Design of a minibinder for a Chloroflexota cyclic nucleotide-binding protein

The starting design was a 74-residue minibinder that laid two helices against a largely helical, hydrophobic face of a cyclic nucleotide-binding domain-containing protein from Chloroflexota. Nothing was measured experimentally; all structures and binding effects are computational predictions.

Target sequence: MINIEKTIGFLQKVPLFQGLKKRQLELLAKRFVEREYASGQEIVTQGQGGEGFFIIISGKAEALRQRSDGTHVVVNTFGPTDFFGELALLDDGLRTATVAAAEQTRCLVLTRWDFLGELQQDVDMSIAILQELAKRFRFALDTL

Starting binder sequence: QAASAFRRALARRVLYIFRLFRKLFREYVEIKAQKKEVDPNDEDDPKFKKKKRKLKEKYDDAEAMLKALIEKSQ

In silico complex, binder last:
Amino acid sequence: MINIEKTIGFLQKVPLFQGLKKRQLELLAKRFVEREYASGQEIVTQGQGGEGFFIIISGKAEALRQRSDGTHVVVNTFGPTDFFGELALLDDGLRTATVAAAEQTRCLVLTRWDFLGELQQDVDMSIAILQELAKRFRFALDTL
Amino acid sequence: QAASAFRRALARRVLYIFRLFRKLFREYVEIKAQKKEVDPNDEDDPKFKKKKRKLKEKYDDAEAMLKALIEKSQ
């Protein structure tokens, strides 16, 4: 398992977890598992249900949108310390984009199942995350 | 025992509110995408304003539920 202090450092940069105390971040960080992906391998696939949240430890990943002619266009790029899929922790819907490894890539992964399980066991964490989500959503609505 | 059961019931209600916020967020994303499709220069489209107002009303209801939950948890 990767260094817990580094995992906490990554989590502190995630907006959804901004309201968590260090103890709560430590508990959440223990639920992440490390996975590796080969160059070209799809980490998440558009149209499929999936795992939750990914943080890049090393390597490079690209978000892909399929054009009408069957070709793909890169719409986002992720390197070390970047993350994607945070909303998949809340949403049991299908992925809206494919993310593929552009080279050998290592990720920390938190599944929706493990995340929801942690929330059920720690109501204080759950309330902190909900308050942060509500705060950010209100800001988004006010600027819409 | 009783405190543990209370905390578990509270956590289930928090997860319900999470799902409610998720639905609101999906609606927000759709409205935002529709705004770009209609006309970026027509910011006062009545259909867009109506959808935005209804979304804010739904959000206010969800936020009130969250506030009530927080008060119960203290």

The binder's first helix set Val14, Ile17, Phe18 and Phe21 around target Leu130, and Leu24 and Tyr28 against target Phe137. From the second helix, Tyr59 covered target Ala134, Phe137, Arg138 and Leu141, while Asp60 and Glu63 formed salt bridges with that arginine. Each trial mutated the best design so far, called the parent.

Trial 1 made Leu10Asp in the first helix, where the leucine rested on target Val123. Predicted binding was essentially unchanged, and the parent stayed. The aspartate only grazed Val123, suggesting that this hydrophobic contact contributed little.

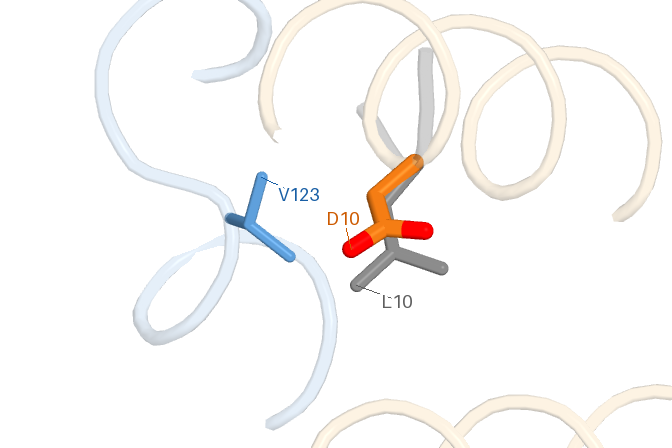
Leu10Asp beside target Val123, with the old side chain gray, the new one orange and target residues blue. Throughout, dashed lines are the polar contacts of just the one model drawn; the text goes by what most predictions agree on, which may be fewer bonds.

Trial 2 combined Ile17Ala+Leu24Phe, replacing first-helix residues that lay against target Leu130 and Phe137, respectively. The pair was predicted to weaken binding and was dropped. Ala17 still met Leu130, but Phe24 found no stable partner, and binder Tyr28 left Phe137 as Phe25 reached it. Poorer hydrophobic fit is plausible, though neither mutation was tested alone.

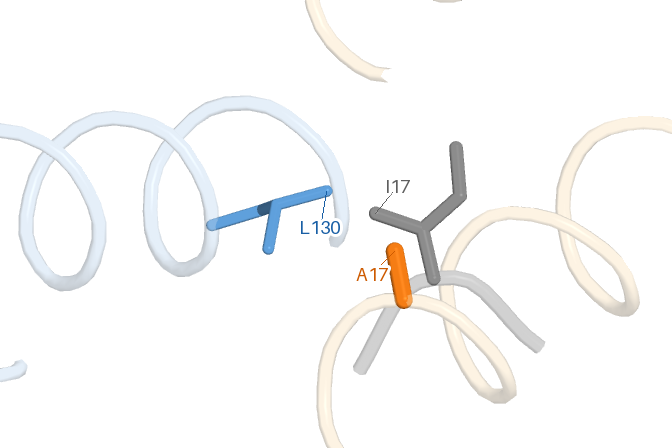
Ile17Ala with target Leu130.

Trial 3 introduced Ala11Gln+Leu15Met in the first helix. The alanine had only brushed target Gln120 and Val123, and the leucine had leaned on Gln120. This combination was predicted to strengthen binding and became the parent. Gln11 hydrogen-bonded to the backbone of target Leu119, Gln120 and Val123, while Met15 lay against Leu119 and Gln120. A longer polar side chain can reach backbone groups that alanine cannot, and flexible methionine may have fitted well beside it, but their contributions cannot be separated.

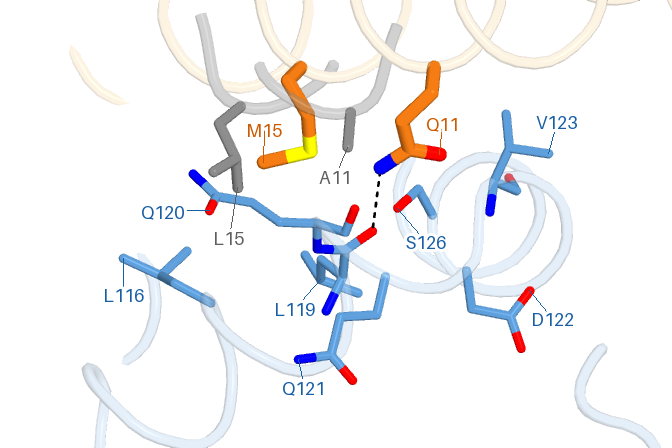
Ala11Gln+Leu15Met near target Leu119, Gln120 and Val123.

Trial 4 reversed a first-helix charge with Lys36Glu, where the lysine sat near the likewise positive target Arg65. The model predicted no appreciable effect on binding, so the parent remained. Glu36 made no lasting target contact, and any repulsion it relieved was probably minor.

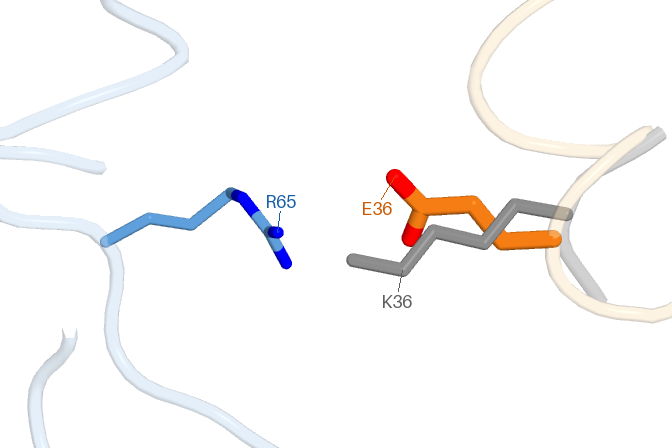
Lys36Glu and target Arg65.

Trial 5 applied Glu63Gln to a second-helix residue that formed a salt bridge with target Arg138. Binding was predicted to hold level, and the mutation was not kept. Gln63 lost the bridge and only skimmed target Ala134. The ion pair appeared dispensable, perhaps because water competes well for exposed charges.

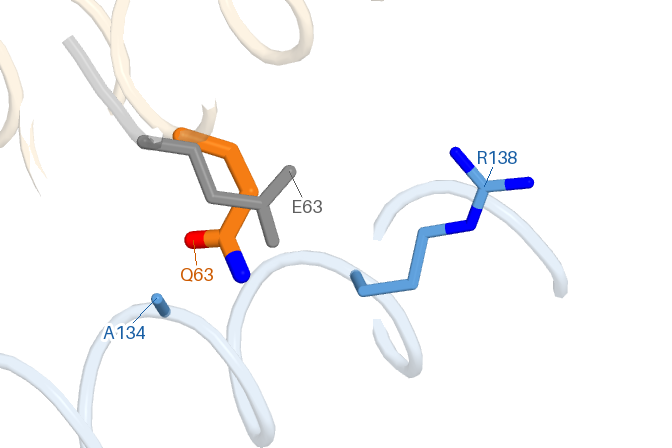
Glu63Gln with target Ala134 and Arg138.

Trial 6 paired Phe48Tyr+Leu66Met in the second helix. Phe48 had lightly touched target Leu144, and Leu66 had sat against target Leu130 and Gln131. With predicted binding about the same, the parent stood. Tyr48 remained marginal, and Met66 met Leu130 and Ala134, apparently an even exchange between flexible nonpolar side chains.

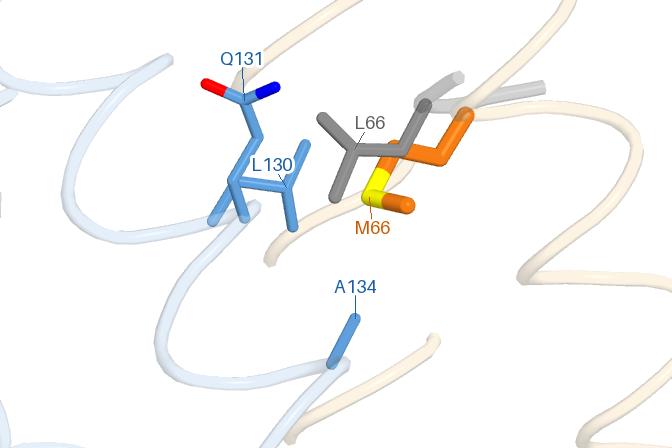
Leu66Met among target Leu130, Gln131 and Ala134.

Trial 7 tested Lys35Leu, at a first-helix position just within reach of the target's terminal Leu144. It made little difference to predicted binding and was set aside. Leu35 settled onto Leu144, while binder Met15 lost contact with target Gln120. Extra packing at a chain end may be worth little.

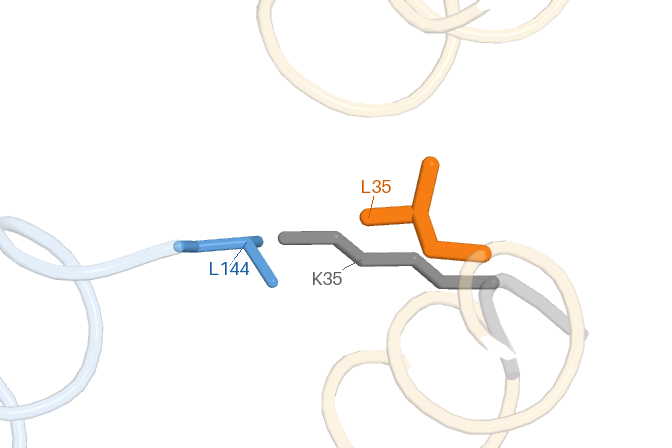
Lys35Leu beside target Leu144.

Trial 8 made Phe21Val+Lys56Phe, one mutation in each helix. Phe21 had covered target Leu130 and Ala134, while Lys56 had scarcely reached target Asp142. The prediction showed no clear change in binding, and the parent was retained. Val21 contacted target Leu130 and Leu133, and Phe56 lay on target Leu141. Both mutations may have been harmless, or one may have offset the other.

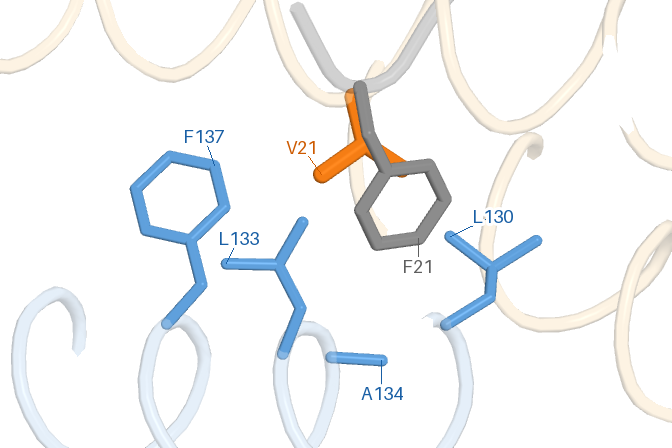
Phe21Val with target Leu130, Leu133, Ala134 and Phe137.

Trial 9 introduced Phe18Leu in the first helix, whose ring sat among target Leu90, Phe115, Leu116, Leu119, Leu130 and Leu133. Stronger binding was predicted, making this the new parent. Leu18 kept only the Leu130 contact. However, binder Phe25 now reached target Leu90, and binder Arg22 moved its hydrogen bond from the backbone of Leu90 to that of Leu89. The compact side chain may have let the helix seat better against this target segment.

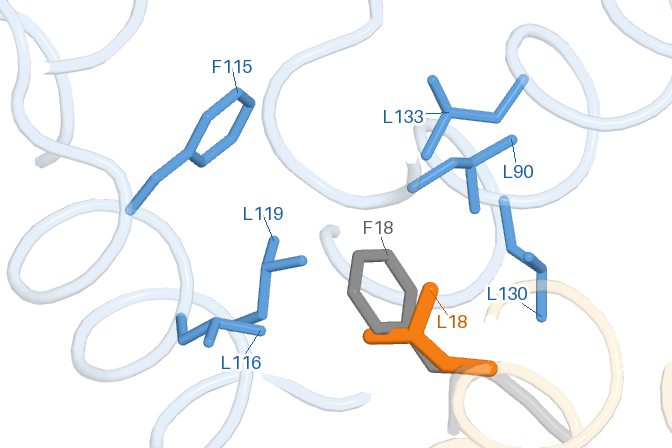
Phe18Leu amid target Leu90, Phe115, Leu116, Leu119, Leu130 and Leu133.

Trial 10 combined Lys35Arg+Tyr59Leu. Lys35 had grazed target Leu144, while Tyr59 had hydrogen-bonded to the backbone of target Ala134 and covered Phe137, Arg138 and Leu141. Predicted binding stayed comparable, and neither mutation was carried forward. Leu59 preserved the packing without the hydrogen bond, and Arg35 bonded to the backbone of Leu144. Nonpolar bulk may suffice at position 59, unless the new bond compensated.

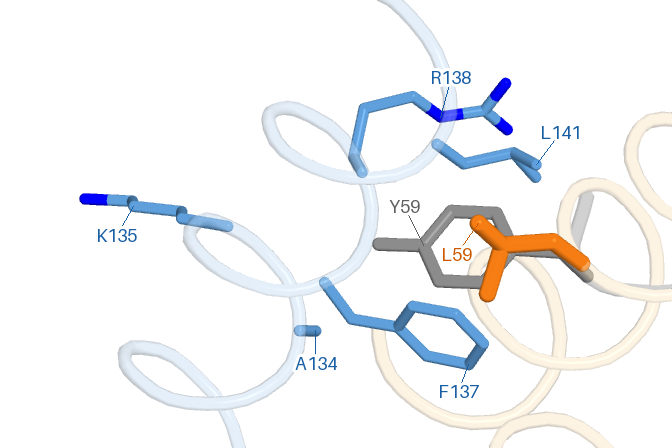
Tyr59Leu against target Ala134, Phe137, Arg138 and Leu141.

Trial 11 made Glu63Leu+Leu66Ile, replacing the second-helix partners of target Arg138 and Leu130, respectively. These were predicted to weaken binding sharply and were discarded. Leu63 lost the salt bridge, Ile66 still met Leu130, and binder Arg22 lost its bond to target Leu89. Since Glu63Gln had been tolerated, the missing bridge alone is an unlikely explanation. A nonpolar residue at 63 or a beta-branched one at 66 may have fitted poorly, but the contacts do not settle it.

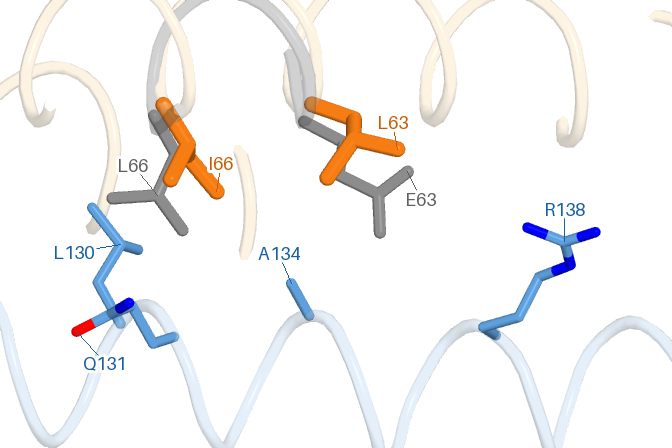
Glu63Leu+Leu66Ile with target Leu130, Gln131, Ala134 and Arg138.

Trial 12 tested Val29Glu, where the first-helix valine had no persistent target contact. Weaker binding was predicted, so the parent stayed. Glu29 also lacked a partner, while binder Phe21 left target Phe137 and binder Arg22 lost its bond to target Leu89. The new negative charge may have been unwelcome near target Asp91, although no direct contact shows this.

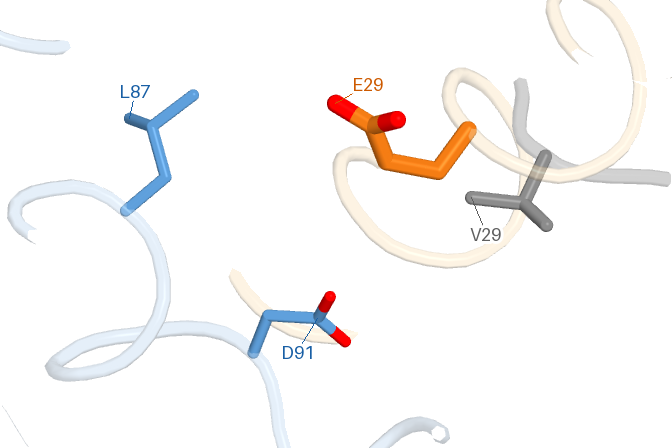
Val29Glu near target Leu87 and Asp91.

Trial 13 paired Lys35Arg+Lys52Ile around target Leu144, which Lys35 brushed and Lys52 held through packing and a backbone hydrogen bond. Predicted binding hardly moved, and the parent was kept. Ile52 retained only the packing, Arg35 stayed marginal, and binder Ile31 and Phe48 drew away from Leu144. The target's terminus again seemed forgiving.

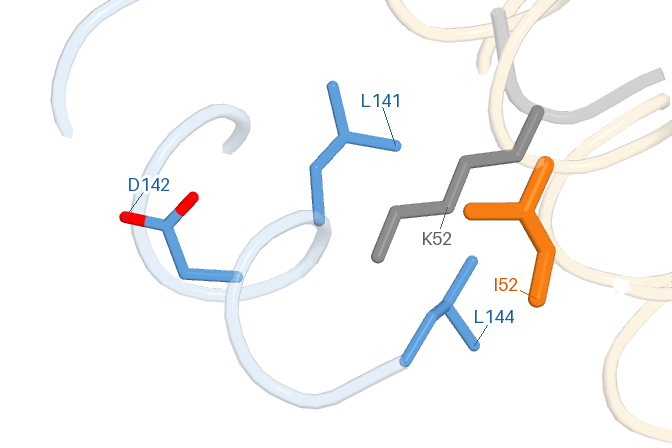
Lys52Ile with target Leu141, Asp142 and Leu144.

Trial 14 made Leu18Met, where the leucine rested on target Leu130. The mutation was predicted to weaken binding and was not adopted. Met18 additionally reached target Leu90, but binder Phe25 lost target Leu90 and Phe137, and the Arg22 hydrogen bond returned from Leu89 to Leu90. This resembled the Phe18 arrangement, suggesting that longer side chains here disturb their neighbors' fit.

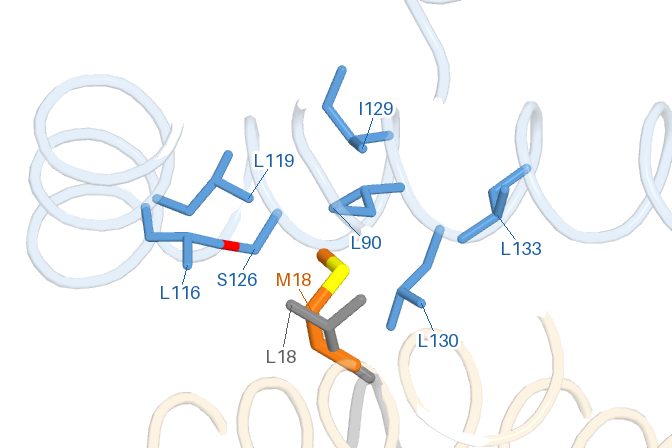
Leu18Met with target Leu90, Leu116, Leu119, Leu130 and Leu133.

Trial 15 introduced Leu66Trp+Ser73Asp in the second helix, where Leu66 contacted target Leu130 and Ser73 just reached target Ile127. A large loss of binding was predicted, and the pair was rejected. Trp66 spread across Ile127, Leu130 and Gln131, while Asp73 remained peripheral. Binder Phe21, Arg22 and Phe25 lost their contacts with target Phe137, Leu89 and Leu90, respectively. The bulky indole may have shifted the binder, though the aspartate could also be responsible.

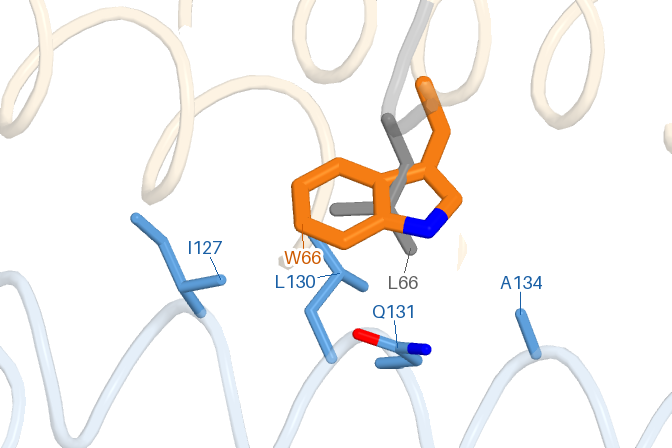
Leu66Trp against target Ile127, Leu130, Gln131 and Ala134.

Trial 16 applied Arg22Gly in the first helix. The arginine had hydrogen-bonded to the backbone of target Leu89 and lain along Leu90, close to the positive target Arg112. Binding was predicted to weaken, leaving the parent in place. Gly22 only skimmed the nearby target residues, and binder Arg26 lost its salt bridge with target Asp92. The lost contacts and glycine's poor helix propensity probably outweighed any relief of repulsion.

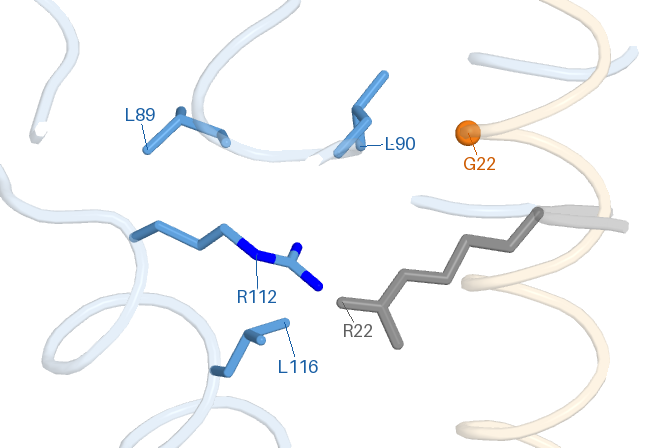
Arg22Gly with target Leu89, Leu90, Arg112 and Leu116.

The best design came from trial 9 and carried Ala11Gln+Leu15Met+Phe18Leu. It was predicted to bind far more strongly than the starting design, with a confidently modelled interface.

Final binder sequence: QAASAFRRALQRRVMYILRLFRKLFREYVEIKAQKKEVDPNDEDDPKFKKKKRKLKEKYDDAEAMLKALIEKSQ

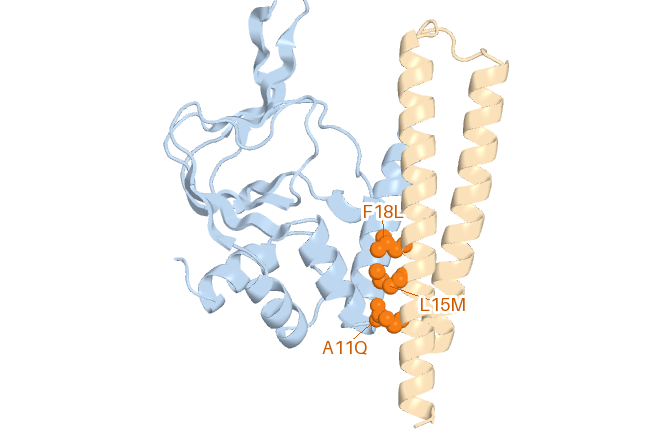
The final complex, with the target pale blue, the binder pale orange and side chains that differ from the start as orange spheres.

For this target, the predictions favor nonpolar coverage of its Leu130, Phe137 and Leu141, supplied by binder positions 14, 17, 18, 21, 24, 25, 28, 55, 59 and 66. Fit appeared to matter more than size: leucine was preferred to phenylalanine and methionine at 18, and leucine or methionine suited 66. The predictions also favor polar side chains that reach the target's backbone, namely Gln11, accompanied by Met15, near target Leu119 to Val123, and Arg22 at target Leu89.

Binder positions 10 and 36, the charge at 63 and the contacts around target Leu144 looked permissive. The predictions argue against glycine at 22 and glutamate at 29, and against Ile17Ala+Leu24Phe, Glu63Leu+Leu66Ile and Leu66Trp+Ser73Asp as pairs. Added contacts did not reliably improve predicted binding, particularly when they came at the expense of the fit of binder Arg22 and Phe25 against target Leu89 and Leu90.